Biochemist: What surface of the target does this nanobody cover?

Structural biologist: A helical face, with the neighbouring strand and loops, on an SIS domain-containing protein from Catenibacterium. All structures and binding outcomes here are computed predictions, with no assay behind them.

Biochemist: Here are the sequences, numbered sequentially without an antibody scheme.

Target: MKLIQKLIQDIKQANKVYLYAHGDVRSVCYNIQRELQIYDIQTIICDADFNKDYHFLDNDLLIVLSTNGHSFHYNKRVIKRIKESHVDQWLITCNESITLCQNQIIVPLLDEKYSEYIIKYMIDILLLELQN

Starting binder: QVQLQESGGGLVQPGGSLRLSCAASGSISSNNYMGWYRQTPGNQRELVATINSEGYTRYADSLKGRFTISRENAENTVYLQMNSLKPEDTAIYYCKYFGPPRDGDEDDYWGQGTQVTVSS

Folding the sequences together gives this model.
């Protein structure tokens, strides 16, 4: 509850919201971009390889989505670039063992096969709260 | 590239009505949203209404059904019917086009704005 409200506040105050995800969960980034566009909140969906040089400003925001962290396990370069960026960061994941961003939301999960669905559902709830 | 042509603004008395139009031209995607936003001096631009290519609409809560957005897909034109106008509706009204979500920057465009003034 408190973390979700903090994330909503950070989104509303951000200059630009950068969205990063790899694999199937990237579809959630597109849903987020559409909803933020409606509220005139600028969004940038980062390339899947996280290779582009994103010149983050002080009040930009980076939101990272990962179901179980497998993409991070195989790509240490992306982890390093995220950790070395000087931008406020959020990670939303089902894997409580990941420590990557300053702020993290761990979505409870009983079975890994549902991780994508649970993250999509949590994001839908968050987006409904933006309307208020 | 997308160009937006707004029209229909003007001066109207309280309680009156206006109908705004916005025609989109250029590289129009089949899966797009269009909408109306408004802005008064010194304030942030705020949502009025959006409509997608399938006719699904969303309105700012504060408008309480006084405004209706509609769409003519054959002409890529959206309309905003504004009824029971109040002085606080005085603003510059902007049309916005935004295409499908995509990697990188948003694919959106703004019109030049049309002034609506509600005064006796």
């Amino acid at each position: 509850m408190k973390l979700i409200q903090k994330l909503i506040q950070d989104i509303k105050q951000a200059n630009k919201v950068y969205l990063y995800a790899h694999g199937d969960v990237r579809s959630v980034c597109y849903n987020i971009q559409r909803e933020l566009q409606i509220y005139d909140i600028q969004t940038i969906i980062c390339d899947a390889d996280f290779n582009k040089d994103y010149h983050f400003l002080d009040n930009d925001l980076l939101i990272v989505l990962s179901t179980n962290g497998h993409s991070f396990h195989y790509n240490k370069r992306v982890i390093k670039r995220i950790k070395e960026s000087h931008v406020d960061q959020w990670l939303i994941t089902c894997n409580e063992s990941i420590t990557l961003c300053q702020n993290q939301i761990i979505v409870p999960l009983l079975d890994e096969k549902y991780s994508e669905y649970i993250i999509k559902y949590m994001i839908d709830i968050l987006l409904l709260e933006l309307q208020n | 590239q997308v160009q937006l042509q707004e029209s229909g603004g003007g001066l109207v008395q309280p309680g009156g009505s206006l109908r705004l139009s916005c025609a989109a031209s250029g590289s129009i995607s089949s899966n797009n949203y269009m909408g109306w936003y408004r802005q008064t001096p010194g304030n942030q631009r705020e949502l009025v209404a959006t409509i997608n290519s399938e006719g699904y609409t969303r309105y700012a809560d504060s408008l309480k059904g006084r405004f209706t957005i509609s769409r003519e897909n054959a002409e890529n034109t959206v309309y905003l019917q504004m009824n029971s106008l109040k002085p606080e509706d005085t603003a510059i009204y902007y049309c916005k086009y935004f295409g499908p979500p995509r990697d990188g920057d948003e694919d959106d465009y703004w019109g030049q704005g049309t002034q609506v003034t509600v005064s006796s």

Would Y33F with G104P be a step backward for this binder?

Structural biologist: Yes, predicted binding worsens sharply. The binder's Tyr33, in CDR1, lies against target Arg34, and its Gly104, in CDR3, forms a backbone hydrogen bond with target Ile45. The variant has no reliable placement. Phenylalanine drops a hydroxyl and proline removes a backbone NH, but their effects cannot be separated.

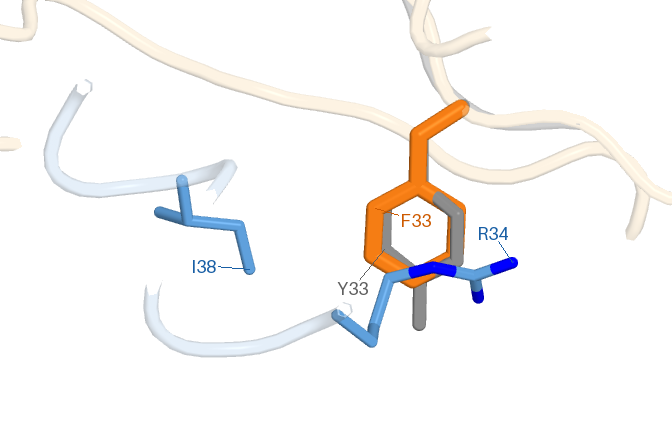
Y33F overlaid on the earlier pose near target Arg34 and Ile38, with the old side chain gray, the new one orange and target residues blue. Here and below, any dashes link polar atoms that lie close in one sampled model; the text follows the consensus of the predictions, so the two can differ.

Biochemist: Gain, loss or no change from F98S?

Structural biologist: A large predicted loss. The binder's Phe98, in CDR3, rests on Gln37 and Ile38 of the target helix. With serine, no convincing complex emerges, perhaps because a small polar group cannot replace the ring's nonpolar surface.

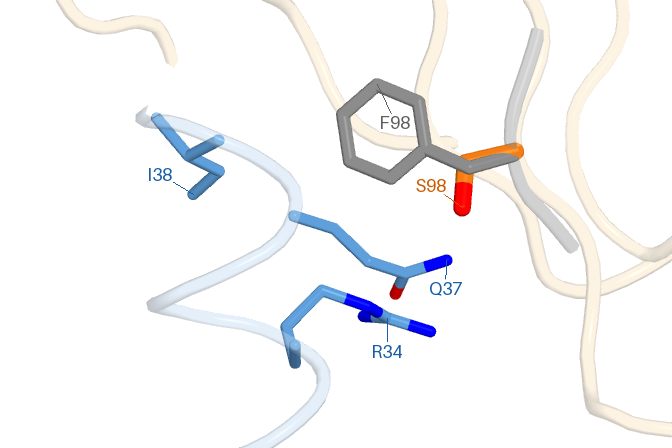
F98S overlaid on the earlier pose, with target Arg34, Gln37 and Ile38.

Biochemist: Does P101L help or hurt?

Structural biologist: It hurts badly in the prediction. The binder's Pro101 nestles against target Tyr30 and Arg34, while the leucine variant cannot be placed with confidence. Proline may hold CDR3 in a shape that fits the helix.

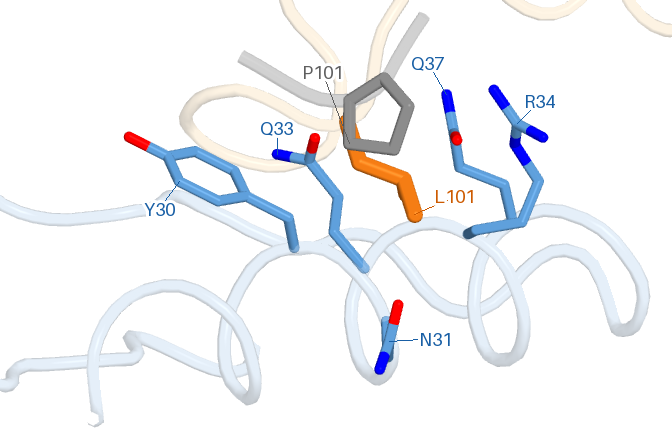
P101L overlaid on the earlier pose, with target Tyr30, Gln33 and Arg34.

Biochemist: Does Y33F with P100F give better affinity than the best design so far?

Structural biologist: No, far poorer predicted affinity. The binder's Tyr33 leans on target Arg34, which Pro100 in CDR3 only grazes, and the variant's position is uncertain. Both pairs containing Y33F fare badly, but neither isolates it.

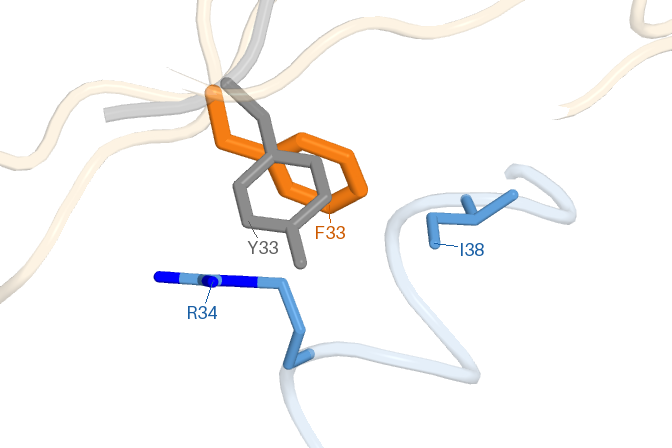
Y33F overlaid on the earlier pose, with target Arg34 and Ile38.

Biochemist: Which way does T50V shift affinity?

Structural biologist: Upward; predicted affinity rises. The binder's Thr50, in CDR2, only brushes target Ile38, whereas valine sits against it. Swapping a hydroxyl for a methyl keeps the size and probably suits that nonpolar neighbour. The binder's Arg58 also gains a hydrogen bond to target Tyr39, and its Pro101 now meets target Gln33. This becomes the best design so far, and T50V carries forward.

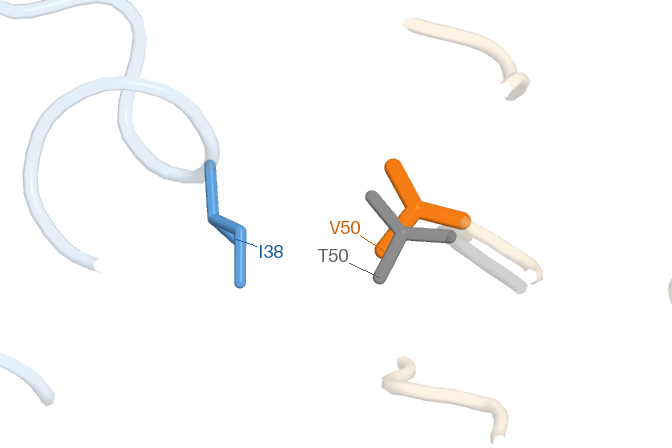
T50V beside target Ile38.

Biochemist: True or false: compared with the best design so far, G104A changes binding very little.

Structural biologist: False; modelled binding deteriorates. Alanine loses glycine's backbone hydrogen bond to target Ile45 and makes no lasting contact. The binder's Asp105 picks up target Lys16, Gln42 and Ile44, but its Glu106 lets go of target Gln33, Gln37 and the Thr43 backbone. Even a methyl seems enough to rearrange this loop.

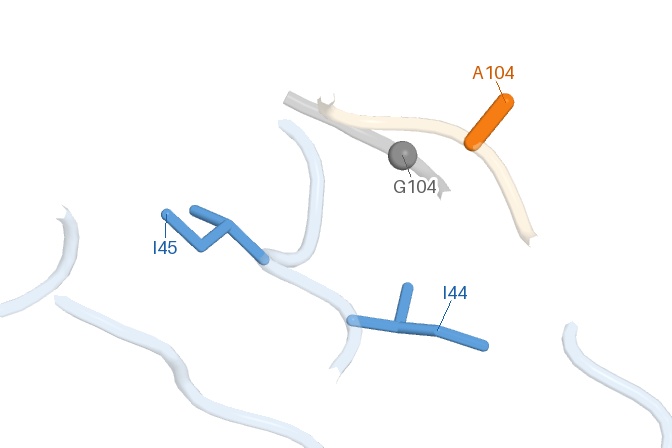
G104A with target Ile44 and Ile45.

Biochemist: Would R58M be a step backward?

Structural biologist: Yes, binding is predicted to weaken. The binder's Arg58, in CDR2, forms a salt bridge with target Glu35, lies along Ile38 and hydrogen-bonds to Tyr39. Methionine instead meets target Tyr74, with the binder in a different pose. The charged tip probably helps fix the orientation.

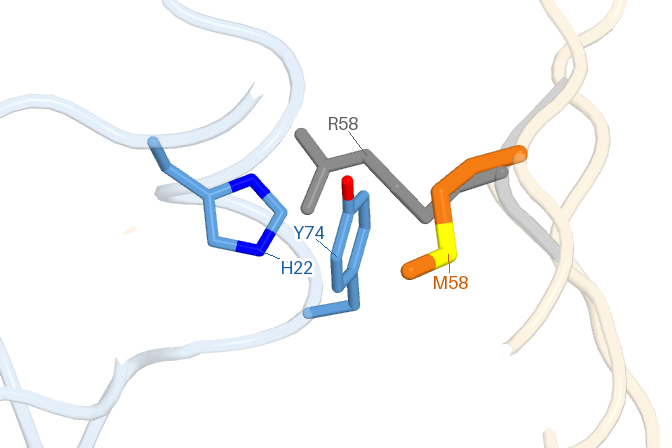
R58M with target His22 and Tyr74, the old binder overlaid on the new pose.

Biochemist: Is G99R a gain, a loss or no change?

Structural biologist: A predicted loss. The binder's Gly99, in CDR3, hydrogen-bonds through its backbone to target Arg34, while arginine merely skims target Gln37. Further along, binder Arg102 and Glu106 lose target Gln33, and binder Gly104 loses target Ile45. The loop may need glycine's small size or flexibility to settle.

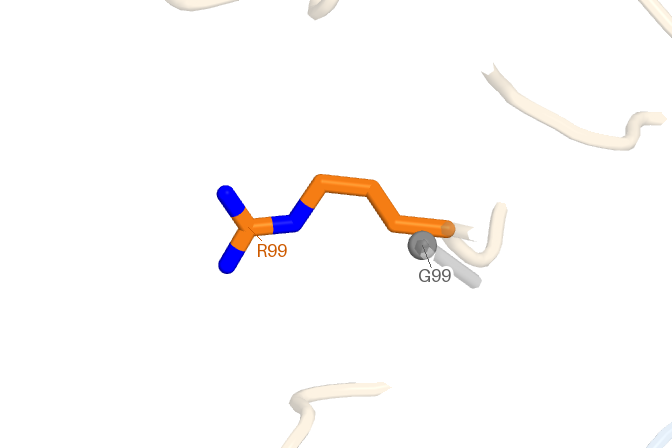
G99R, with no target residue close enough to be drawn.

Biochemist: Does F98Y help or hurt?

Structural biologist: It hurts, by a wide computed margin. Phenylalanine fits against target Gln37 and Ile38, yet adding just a hydroxyl leaves no dependable pose. A ring alone is apparently insufficient; the site may lack room or a partner for that polar group.

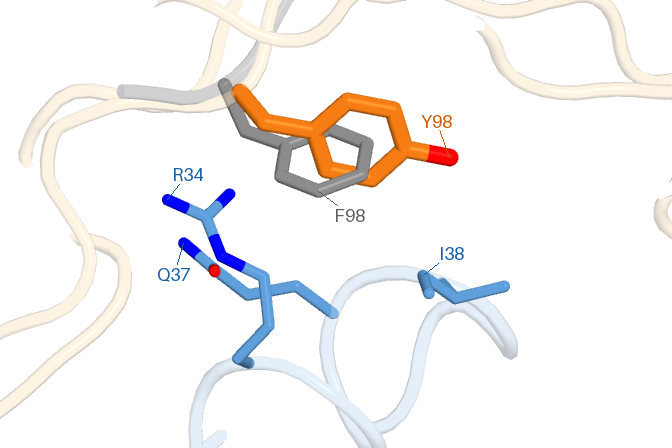
F98Y overlaid on the earlier pose, with target Arg34, Gln37 and Ile38.

Biochemist: Does R58T improve affinity over the best design so far?

Structural biologist: No, poorer affinity is expected. Arginine's links to target Glu35, Ile38 and Tyr39 give way to contact with target Tyr74 in a changed pose. Short, polar threonine thus behaves like long, nonpolar methionine, suggesting that reach and positive charge are needed together.

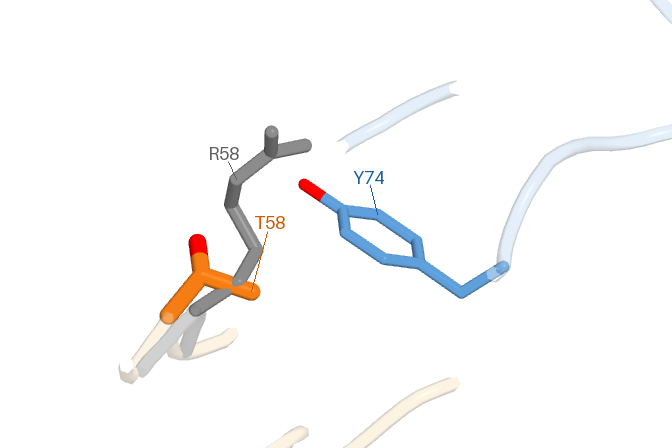
R58T with target Tyr74, the old binder overlaid on the new pose.

Biochemist: Predict the direction in which F98D shifts affinity.

Structural biologist: Downward; affinity likely drops steeply. The ring that covers target Gln37 and Ile38 is gone, and the complex is no longer well defined. Burying a charge beside isoleucine would probably be costly.

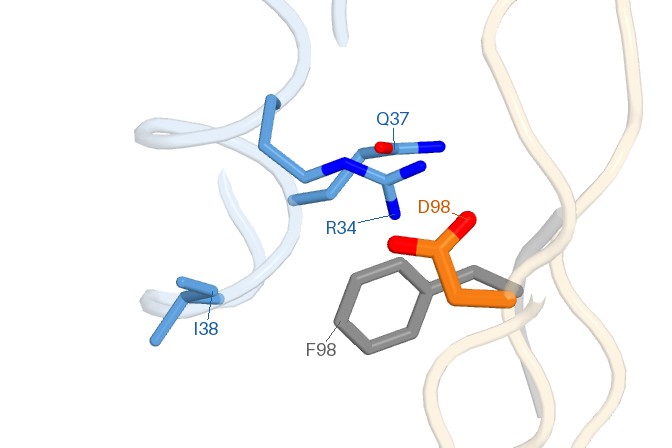
F98D overlaid on the earlier pose, with target Arg34, Gln37 and Ile38.

Biochemist: True or false: G104F leaves binding much as it is.

Structural biologist: False; predicted binding deteriorates severely. Glycine pairs its backbone with target Ile45, whereas phenylalanine yields no trustworthy arrangement. Alongside the alanine and proline variants, this suggests that approaching the target strand leaves little room for a side chain.

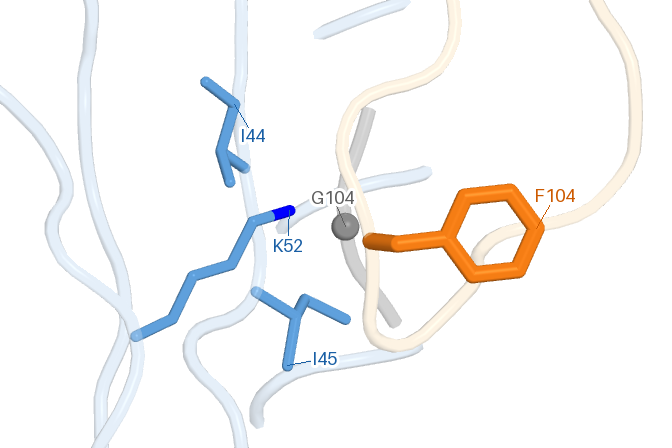
G104F with target Ile44, Ile45 and Lys52.

Biochemist: Would F98W set this binder back?

Structural biologist: Yes, a long way in the prediction. Tryptophan is aromatic too, but phenylalanine's fit on target Gln37 and Ile38 gives way to an uncertain placement. Smaller, larger and more polar replacements all fare badly, which points to a snug nonpolar site.

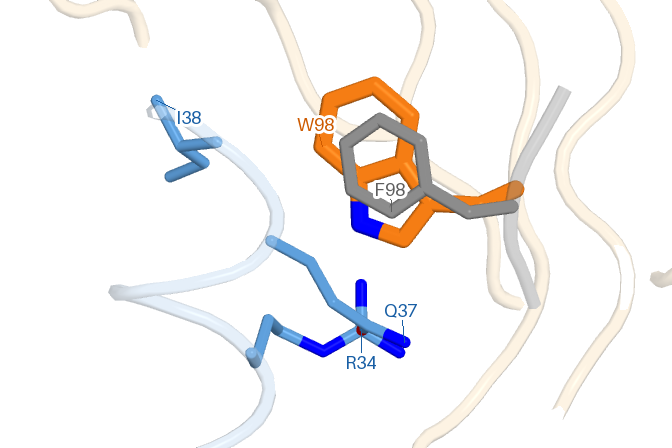
F98W with target Arg34, Gln37 and Ile38.

Biochemist: Gain, loss or no change from D103E with D105A?

Structural biologist: A predicted gain. In CDR3, Asp103 forms a salt bridge with target Arg26 and both touches and hydrogen-bonds to target Tyr30. The longer glutamate keeps the bridge and trades Tyr30 for contact with target Asp47. The binder's Asp105 grazes target Thr43 and Ile44; alanine does likewise and also brushes target Gln33, to which the binder's Gly104 backbone now hydrogen-bonds. The loop may sit more comfortably, though neither substitution can be credited alone. Both join T50V in the best design so far.

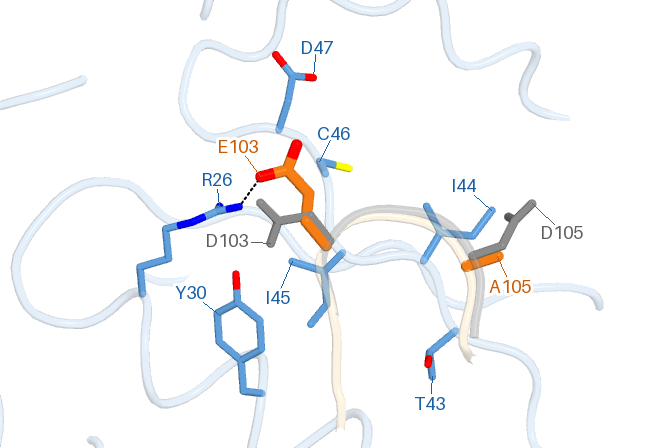
D103E and D105A with target Arg26, Tyr30, Thr43, Ile44, Ile45 and Asp47.

Biochemist: Does E106G help or hurt?

Structural biologist: It helps predicted binding, and is kept. The binder's Glu106, in CDR3, lies against target Gln33, Gln37 and Gln42 and hydrogen-bonds to Thr43. Glycine has only glancing contact with Gln33, Gln37 and Thr43, while the binder's Asp108 gains a hydrogen bond to target Gln37. These contacts do not fully explain the improvement; glycine may relieve strain or crowded negative charge.

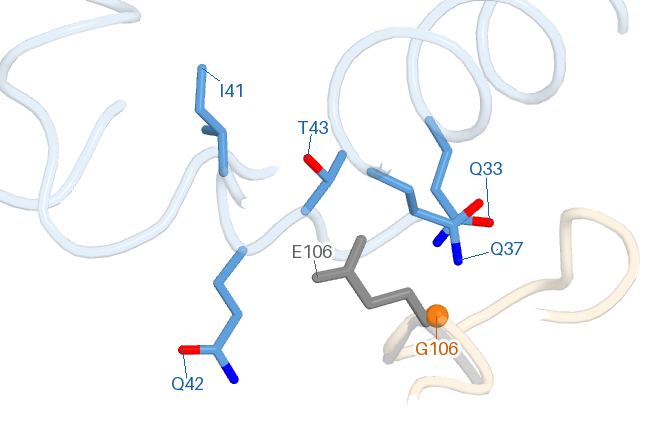
E106G with target Gln33, Gln37, Gln42 and Thr43.

Biochemist: Which design comes out best overall?

Structural biologist: The one combining T50V, D103E, D105A and E106G. Its predicted binding is far better than the starting binder's, and its interface is modelled with confidence.

Final binder: QVQLQESGGGLVQPGGSLRLSCAASGSISSNNYMGWYRQTPGNQRELVAVINSEGYTRYADSLKGRFTISRENAENTVYLQMNSLKPEDTAIYYCKYFGPPREGAGDDYWGQGTQVTVSS

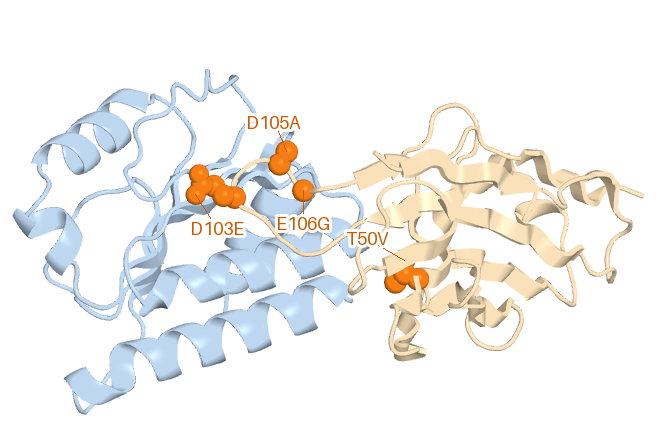
The final complex, with the target pale blue, the binder pale orange and side chains that differ from the start as orange spheres.

Biochemist: So what does this target want from a binder?

Structural biologist: The predictions favor close nonpolar cover around target Ile38, with phenylalanine at binder position 98 and valine at 50. Framework Tyr37 and Leu47 of the binder join in, though neither is varied here.

They also favor complementary charges around that patch: binder Arg58 for target Glu35, an acid at binder position 103 for target Arg26, and the untested binder Lys96 for target Asp40. In CDR3, they favor Pro101 against the target helix, and glycines at 99 and 104, whose backbones bond to target Arg34 and Ile45. Glycine is preferred to glutamate at 106, while Glu103 and Ala105 are supported only as a pair.

They argue against changing the size or polarity of the binder's Phe98, removing the charge of Arg58, swapping Pro101 for leucine or adding side chains at 99 and 104. Keeping the binder's Tyr33 and Pro100 is prudent, although neither is changed on its own.